Target, the co-chaperone protein HscB homolog from Gammaproteobacteria: MSVDLNSNFFELFSLPAGFEIDNSALSESYRVLQREFHPDRFANADSTSRRQAMQMSAHINEAFETLKNPLLLSRYLLELQGISMNQETDTTSDAGFLMQQMEFREQMDDVENQPDPLEAADQLRDAVQSENASLLQQFRSEYEQNNYDAARQTWLKLQFYDRLLEQLSLLEARLEDELLN

Starting antibody Fv, numbered sequentially along each chain: VH: DVQLQESGPSLVKPSQTLSLTCSVTGDSFSSGRWSWIRKFPGNRLEYMGYVYVGGTTRYNPSLKSRISITRDTSKNQYYLDLNSVTTEDTATYYCANKSLEYWGQGTLVTVSA VL: DIVLTQSPATLSVTPGNSVSLSCRASQSVDEFLHWYQQKSHESPRLLIKAALILESGIPSRFSGSGSGTDFTLSINSVETEDFGMYFCQQHDGGLRTFGGGTKLEIK

Predicted starting complex, target first:
Amino acid sequence: MSVDLNSNFFELFSLPAGFEIDNSALSESYRVLQREFHPDRFANADSTSRRQAMQMSAHINEAFETLKNPLLLSRYLLELQGISMNQETDTTSDAGFLMQQMEFREQMDDVENQPDPLEAADQLRDAVQSENASLLQQFRSEYEQNNYDAARQTWLKLQFYDRLLEQLSLLEARLEDELLN
Amino acid sequence: DVQLQESGPSLVKPSQTLSLTCSVTGDSFSSGRWSWIRKFPGNRLEYMGYVYVGGTTRYNPSLKSRISITRDTSKNQYYLDLNSVTTEDTATYYCANKSLEYWGQGTLVTVSA
Amino acid sequence: DIVLTQSPATLSVTPGNSVSLSCRASQSVDEFLHWYQQKSHESPRLLIKAALILESGIPSRFSGSGSGTDFTLSINSVETEDFGMYFCQQHDGGLRTFGGGTKLEIK
Repeated sequence: MSVDLNSNFFELFSLPAGFEIDNSALSESYRVLQREFHPDRFANADSTSRRQAMQMSAHINEAFETLKNPLLLSRYLLELQGISMNQETDTTSDAGFLMQQMEFREQMDDVENQPDPLEAADQLRDAVQSENASLLQQFRSEYEQNNYDAARQTWLKLQFYDRLLEQLSLLEARLEDELLN
Repeated sequence: DVQLQESGPSLVKPSQTLSLTCSVTGDSFSSGRWSWIRKFPGNRLEYMGYVYVGGTTRYNPSLKSRISITRDTSKNQYYLDLNSVTTEDTATYYCANKSLEYWGQGTLVTVSA
Repeated sequence: DIVLTQSPATLSVTPGNSVSLSCRASQSVDEFLHWYQQKSHESPRLLIKAALILESGIPSRFSGSGSGTDFTLSINSVETEDFGMYFCQQHDGGLRTFGGGTKLEIK
């Protein structure tokens, strides 16, 4: 199998470009490519060949992780359309959205004050995941209608939920440790 | 329209307990966290901790062994006790709601022999 | 523990000029940094929520910007009533932390 570093991630895995990913086909193609380019297969090769195999294996891993993760996939689809994705200076200025995010953070801080903190954390996770799923559907609709400016704004909001869900997972881990003492 | 008012002594001797009351009016003390903050000479603000309306508390680790924040929901009041005070506890003490949007007017407490 | 470092400690300005006050967090707080004003003998007054949202009743000459670790409060055309202390604030697991403050004084 021959792989071109200039191919986009969908071409790399021989998948149609878009939001609908055949996860079985993705996983199968990933396994085949990783077997072919695994550094162990090049242990006796010259240093140039070993370096190229490591570069290809890293590229395959990046592509796989990108296509598996809806947030990364959404960003990648916008990049393929030529939309600039500058994370360092980009943020949402939607005041209503930011106030909602502050409300979720306040609720997360109050989880430990509830009669059943683990149940409170579960209920908060469900609410957050529901809002995140709604924004993903909004992103998909905007992207499919070629409204890339709106899709980019929606993507900026999706990042907040990604961070919030990560923080909530850390909280749940601490609560489980404290209750199991 | 939430209103908060601190009350208590303005002078406390070293090694004693500083005790303050915050009275809440205009809204019920029925939900959320209720905070104590102090401002030192030199204009440094320190968040001391909170009591949740259900009775649980969280304290600044620097004060953990000396601080107690309690509440009486029937009186719409919550309280600060700071044990074993020193002159370094001289500050203006404020009570505030959970979002720190509404603050009391502040009360200066001097710790002096 | 998140530490908020404000600079400069003191800023002297002639009324009518514009100023910027800096707040740096030791680790990312996303957009959830707040700005307070405190004049002599008054309680702290909330100016800006979530880095950029102007609190109701605050004059439009105040604005905020930044995200992550670096934040700025800007005052266009400083008025005499603006002199006093300015504090940034964030929360870490239900506790709040404040910056050391910037004193804005008349030049």

All structures and binding outcomes here were predicted, not measured.

The first mutant combined heavy-chain Tyr52Gln with light-chain Leu52Val/Arg96Leu. The tyrosine had rested on target Asn113 and hydrogen-bonded to Gln114, the leucine had touched target Leu98, and the arginine had formed a salt bridge with target Glu106. Predicted binding was sharply reduced, so the starting design remained the reference, the best design so far. No reliable pose emerged, though losing both an aromatic contact and a charge pair is a plausible cause.

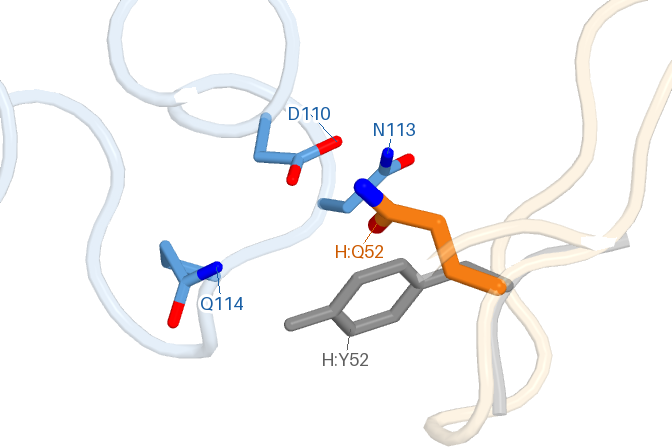
Heavy-chain Tyr52Gln overlaid on the reference pose near target Asp110, Asn113 and Gln114, with the old side chain gray, the new one orange and target residues blue. Only one of the repeated predictions is pictured each time, with dashes for its possible hydrogen bonds; the text goes by what most predictions agree on, which may be fewer bonds.

Next came heavy-chain Thr56Asn/Arg58Lys/Lys98Arg. Thr56 had hydrogen-bonded to target Asn113, Arg58 had paired with target Glu112, and Lys98 had only grazed target Glu106 and Asp110. The modelled interface improved, and this mutant became the reference. Asn56 lay against target Asn113, Lys58 kept the existing salt bridge, and Arg98 bridged target Glu103, Glu106 and Asp110. Arginine's broad guanidinium group probably spans this acidic patch better than lysine's amine, although that edit was not tested alone.

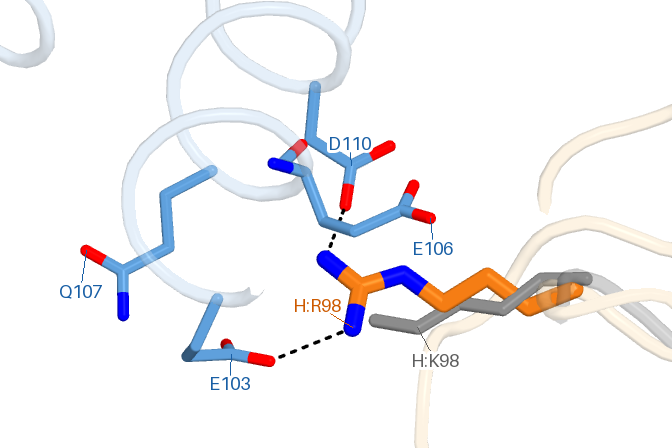
Heavy-chain Lys98Arg beside target Glu103, Glu106 and Asp110.

Heavy-chain Arg33Ser/Lys58Arg was tried with light-chain Asp92Leu. Arg33 had bridged target Glu106 and Asp110, Lys58 had paired with target Glu112, and Asp92 had no consistent partner. This mutant badly underperformed in silico. Ser33 lost contact, Arg58 retained the charge pair, and Leu92 merely brushed target Arg105 and Gln167. Heavy-chain Arg98 also let go of target Glu103. Taking a positive charge away from the acidic patch was probably the main cost.

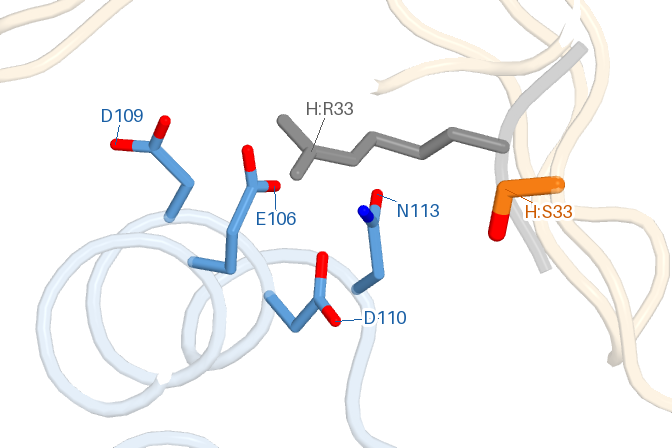
Heavy-chain Arg33Ser beside target Glu106, Asp109 and Asp110.

Light-chain Phe32Trp/Ala50His/Arg96Ala followed. Phe32 had nestled among target Gln101, Met102, Arg105 and Phe160, Ala50 had skimmed target Leu98 and Met102, and Arg96 had paired with target Glu106. The modelled interaction got weaker. Trp32 and His50 both reached target Leu98, but Ala96 had no partner, and the pose shifted, breaking the contacts of heavy-chain Tyr50 and Tyr52 around target Asn113. Either the extra bulk or the missing salt bridge could have moved the antibody.

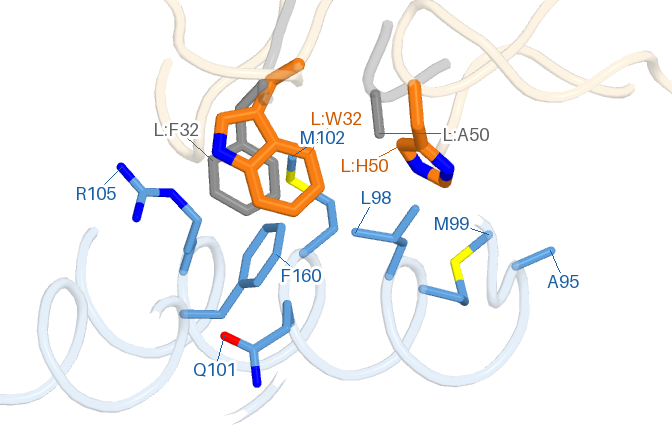
Light-chain Phe32Trp/Ala50His among target Leu98, Gln101, Met102, Arg105 and Phe160.

Light-chain Glu31Met/Leu52Ile replaced a glutamate that had hydrogen-bonded to target Thr91 while leaning on Phe160, and a leucine that had touched target Ser93 and Leu98. The pair was predicted to strengthen binding and was carried forward. Met31 settled against target Thr91, Leu98 and Phe160, while Ile52 kept the leucine's contacts. A flexible, nonpolar side chain likely suits this greasy patch better than a carboxylate, which is costly to strip of water, though Ile52 may also have contributed.

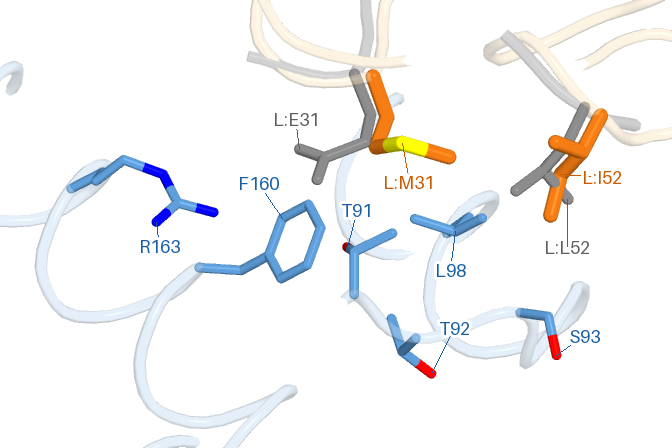
Light-chain Glu31Met/Leu52Ile near target Thr91, Ser93, Leu98 and Phe160.

Heavy-chain Gly54Asn/Ser99Arg changed two residues with no lasting target contact. Predicted binding was essentially unchanged, and the edits were not kept. Asn54 hydrogen-bonded to the backbone of target Asn113, and Arg99 bridged target Glu103 and Glu106. However, heavy-chain Arg98 and Arg33 lost their respective bridges to those same glutamates, so the new arginine seems mostly to have taken over its neighbours' partners.

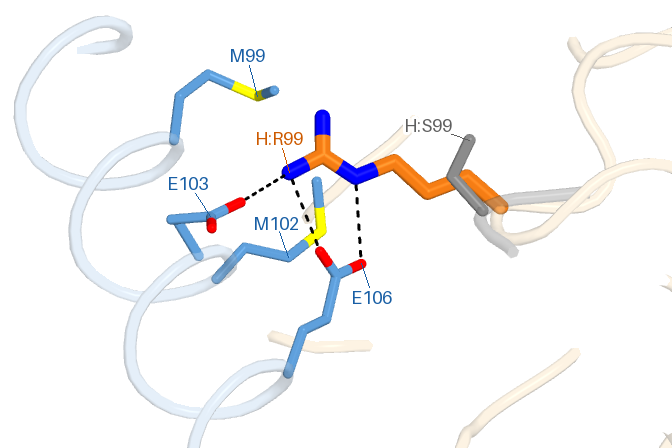
Heavy-chain Ser99Arg beside target Met102, Glu103 and Glu106.

Another mutant joined heavy-chain Tyr50Ile/Arg98Tyr to light-chain Phe32Leu. Tyr50 had hydrogen-bonded to target Asn113, Arg98 had bridged target Glu103 and Asp110, and Phe32 had covered the surface around target Met102. The modelled interface deteriorated severely. The antibody could not be placed with confidence, so its new contacts are unknown. Isoleucine has no hydroxyl and tyrosine no positive charge, so several polar anchors may have gone at once.

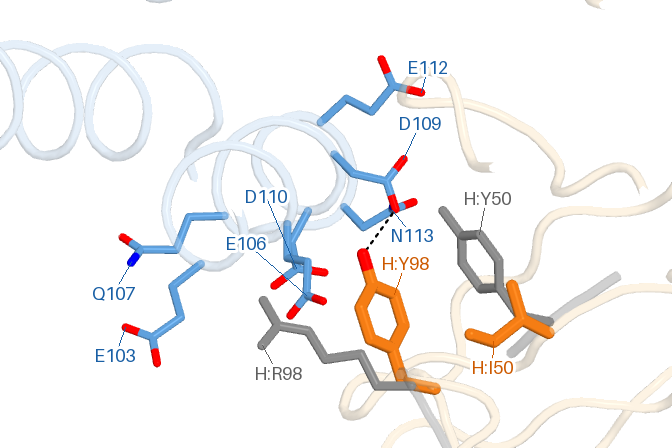
Heavy-chain Tyr50Ile/Arg98Tyr with target Glu103, Glu106, Asp110 and Asn113.

Heavy-chain Gly32Asn came with light-chain Phe32Met/Asp92Tyr. Of the old residues, only the phenylalanine had steadily engaged the target, at Gln101, Met102, Arg105 and Phe160. This mutant outperformed the reference in silico and replaced it. Asn32 hydrogen-bonded to target Asp110, and Met32 kept the ring's contacts apart from target Phe160. Tyr92 lay against target Arg105 and Gln167 and hydrogen-bonded to them through its own backbone. Recruiting idle positions probably helped, but the credit cannot be divided among the edits.

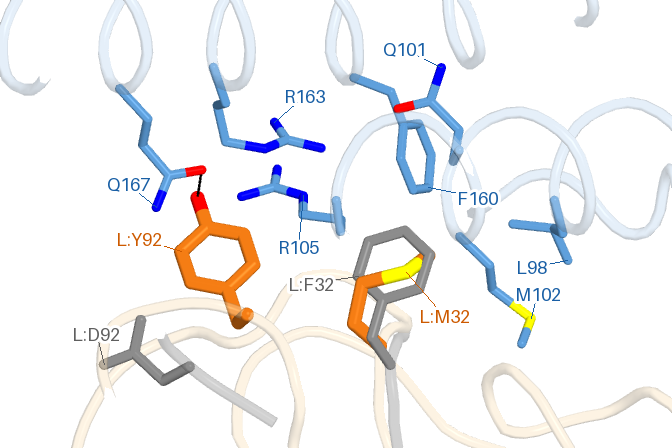
Light-chain Phe32Met/Asp92Tyr near target Gln101, Met102, Arg105 and Gln167.

Heavy-chain Tyr52Asn/Ser99Arg removed a ring that had contacted target Asp110, Asn113 and Gln114, and a serine that had scarcely reached target Glu106. Predicted binding was reduced. Asn52 only grazed target Asp110. Arg99 again bridged target Glu103 and Glu106, while heavy-chain Arg33 lost its bridge to the latter. Since Ser99Arg had earlier been part of a neutral mutant, the missing tyrosine is the likelier cause.

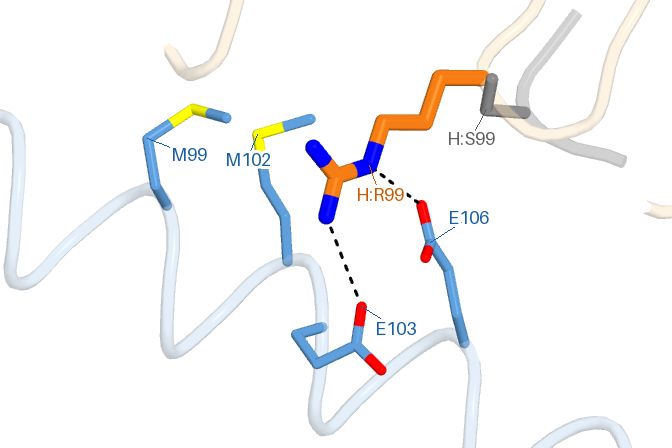
Heavy-chain Ser99Arg with target Met99, Met102, Glu103 and Glu106.

Heavy-chain Asn56Phe was then combined with light-chain Asp30Phe/Tyr92Arg. Asn56 had touched target Asn113, Asp30 had formed salt bridges with target Arg105 and Arg163, and Tyr92 had held target Arg105 and Gln167. The modelled interaction got much weaker, with no trustworthy pose. Removing an acid and adding a base beside the target's arginines may have turned attraction into repulsion.

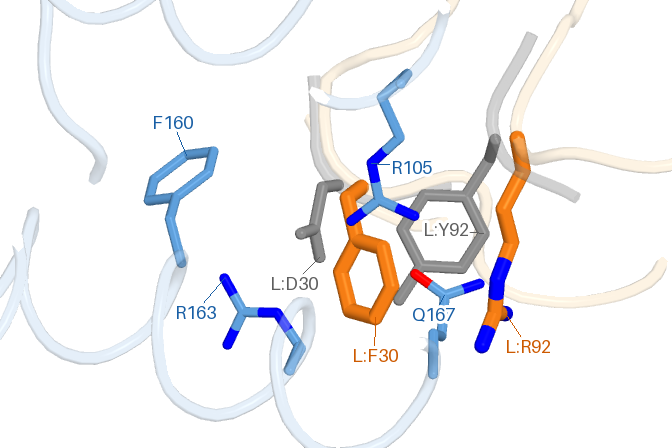
Light-chain Asp30Phe/Tyr92Arg overlaid on the reference pose near target Arg105, Arg163 and Gln167.

In light-chain Met32Lys/Ile52Phe/Tyr92Arg, the outgoing methionine and tyrosine had both lain against target Arg105, and the isoleucine against target Ser93 and Leu98. These edits were predicted to weaken binding greatly. There was no dependable pose to inspect, but new positive charges near target Arg105 are a reasonable suspect, as is crowding by the phenylalanine.

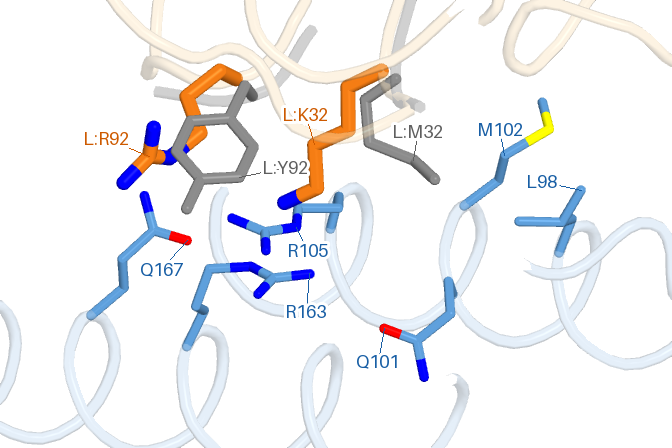
Light-chain Met32Lys/Tyr92Arg overlaid on the reference pose near target Met102, Arg105 and Gln167.

Heavy-chain Tyr52Asn/Thr57Ala/Ser99Arg revisited the tyrosine on target Asn113 and the serine near target Glu106, and also changed a threonine with no steady partner. It underperformed in silico. Asn52 hydrogen-bonded to target Asp110 and the Asn113 backbone, Ala57's backbone bonded to target Asn113, and Arg99 found its usual glutamates. Meanwhile, heavy-chain Asn32 and Tyr50 lost their earlier hydrogen bonds. The new polar contacts apparently could not make up for those and the aromatic ring.

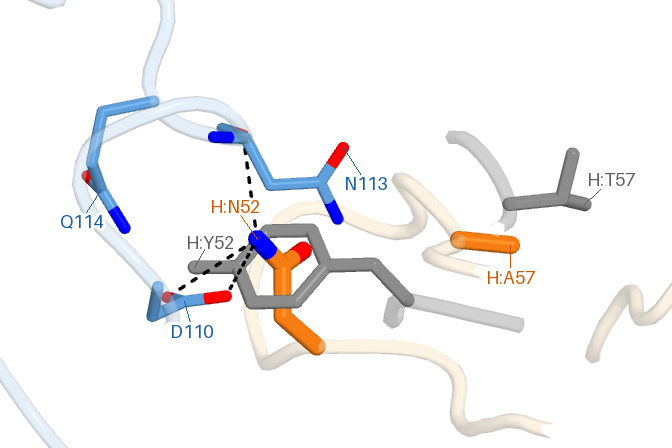
Heavy-chain Tyr52Asn/Thr57Ala beside target Asp110, Asn113 and Gln114.

Heavy-chain Arg33Gly/Arg98Lys with light-chain Asp30Ser altered the arginines facing target Glu103, Glu106 and Asp110, and the aspartate facing target Arg105 and Arg163. Predicted binding was greatly reduced. Lys98 still formed salt bridges, now with target Glu106, Asp109 and Asp110, but Gly33 lost contact and Ser30 only brushed target Phe160 and Arg163. Losing charge pairs on both chains probably explains the drop.

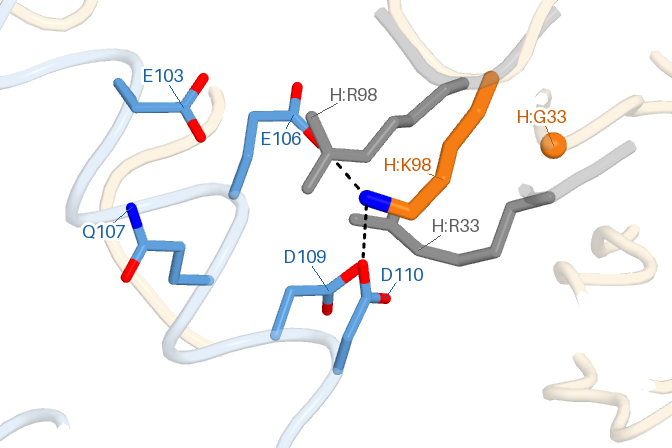
Heavy-chain Arg33Gly/Arg98Lys near target Glu103, Glu106, Asp109 and Asp110.

Heavy-chain Arg98Asp was paired with light-chain Asp30Ile/His91Gln. Arg98 and Asp30 had engaged the acidic and basic patches respectively, while His91 had touched target Arg105 and Glu106 and hydrogen-bonded to Asp109. The modelled interface deteriorated markedly. Asp98 hardly reached target Glu106, Ile30 kept only target Phe160, and Gln91 hydrogen-bonded to target Glu106. An acid facing acids was likely unfavorable, and isoleucine cannot replace a salt bridge.

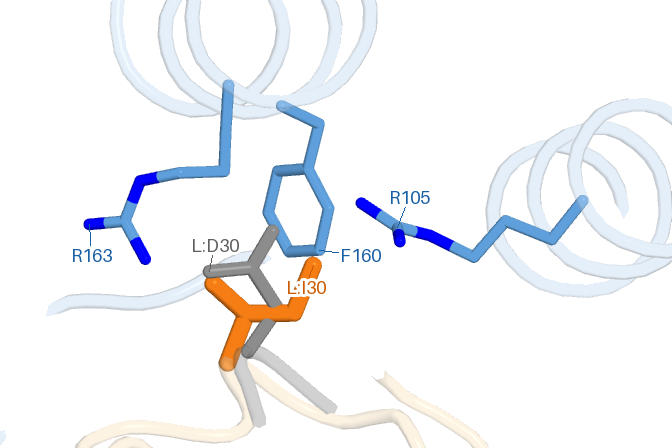
Light-chain Asp30Ile beside target Arg105, Phe160 and Arg163.

Heavy-chain Lys58Glu accompanied light-chain Asp30Gly/Ile52Leu. Lys58 had paired with target Glu112, Asp30 with target Arg105 and Arg163, and Ile52 had rested on target Ser93 and Leu98. The mutant underperformed by a wide margin in silico. Glu58 sat close to the like-charged target Glu112, and Gly30 lost contact. Leu52 preserved the isoleucine's contacts, which points to the charge changes as the likely cause.

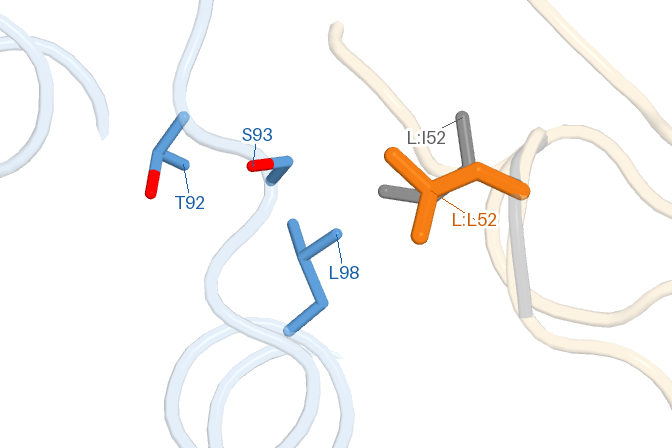
Light-chain Ile52Leu beside target Thr92, Ser93 and Leu98.

Heavy-chain Lys58Arg/Ser99Pro was tested with light-chain Arg96Lys. Lys58 had bridged to target Glu112 and Arg96 to target Glu106, which Ser99 had only skimmed. The modelled interaction got weaker. Arg58 made only glancing contact, Pro99 added none, and Lys96 switched to target Asp109. Heavy-chain Asn32 also lost target Asp110. Side-chain shape may matter even when charge is conserved, though proline could also have disturbed its loop.

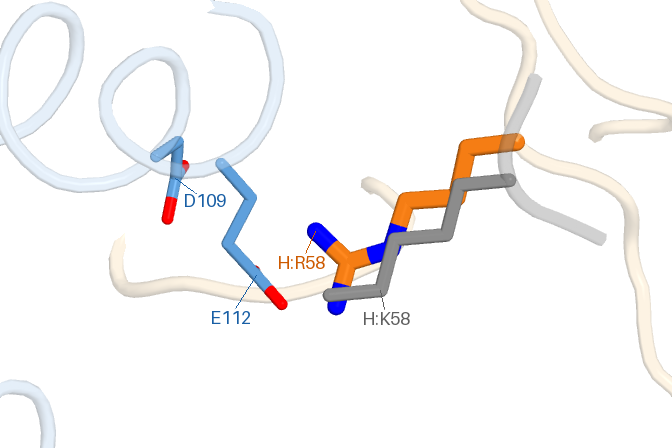
Heavy-chain Lys58Arg near target Asp109 and Glu112.

The best design overall carried heavy-chain Gly32Asn/Thr56Asn/Arg58Lys/Lys98Arg and light-chain Glu31Met/Phe32Met/Leu52Ile/Asp92Tyr, and its predicted binding was greatly improved over the start, with a confidently modelled interface.

Its sequence: VH: DVQLQESGPSLVKPSQTLSLTCSVTGDSFSSNRWSWIRKFPGNRLEYMGYVYVGGNTKYNPSLKSRISITRDTSKNQYYLDLNSVTTEDTATYYCANRSLEYWGQGTLVTVSA VL: DIVLTQSPATLSVTPGNSVSLSCRASQSVDMMLHWYQQKSHESPRLLIKAAIILESGIPSRFSGSGSGTDFTLSINSVETEDFGMYFCQQHYGGLRTFGGGTKLEIK

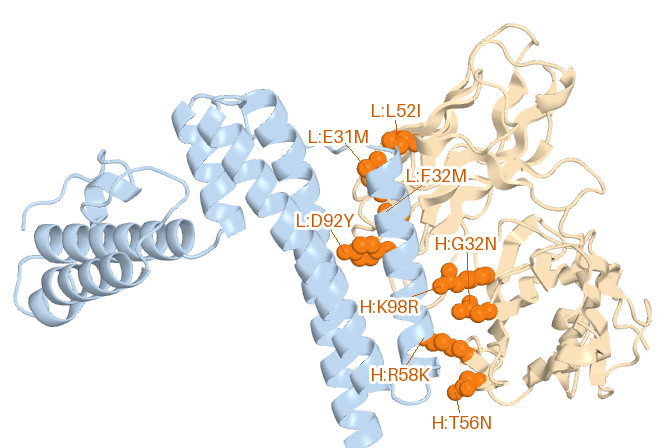
The final complex, with the target pale blue, the antibody pale orange and side chains that differ from the start as orange spheres.

The predictions favor a binder that matches both of this target's charged patches. Facing target Glu103, Glu106 and Asp110, they favor arginines at heavy-chain 33 and 98 and light-chain 96, with heavy-chain Lys58 opposite target Glu112. Facing target Arg105 and Arg163, they favor light-chain Asp30: every mutant that replaced it had much weaker predicted binding, though each carried other edits too.

Around these charges, the models prefer nonpolar side chains at light-chain 31, 32 and 52 over target Leu98, Met102 and Phe160, and light-chain Tyr92 against target Arg105 and Gln167. They also favor heavy-chain tyrosines at 50 and 52 and asparagines at 32 and 56, which supply packing and hydrogen bonds from target Asp110 to Gln114. They argue against acids at heavy-chain 58 or 98, bases at light-chain 32 or 92, and smaller amides in place of heavy-chain Tyr52. An extra arginine at heavy-chain 99, whose partners were already engaged, brought no evident predicted gain.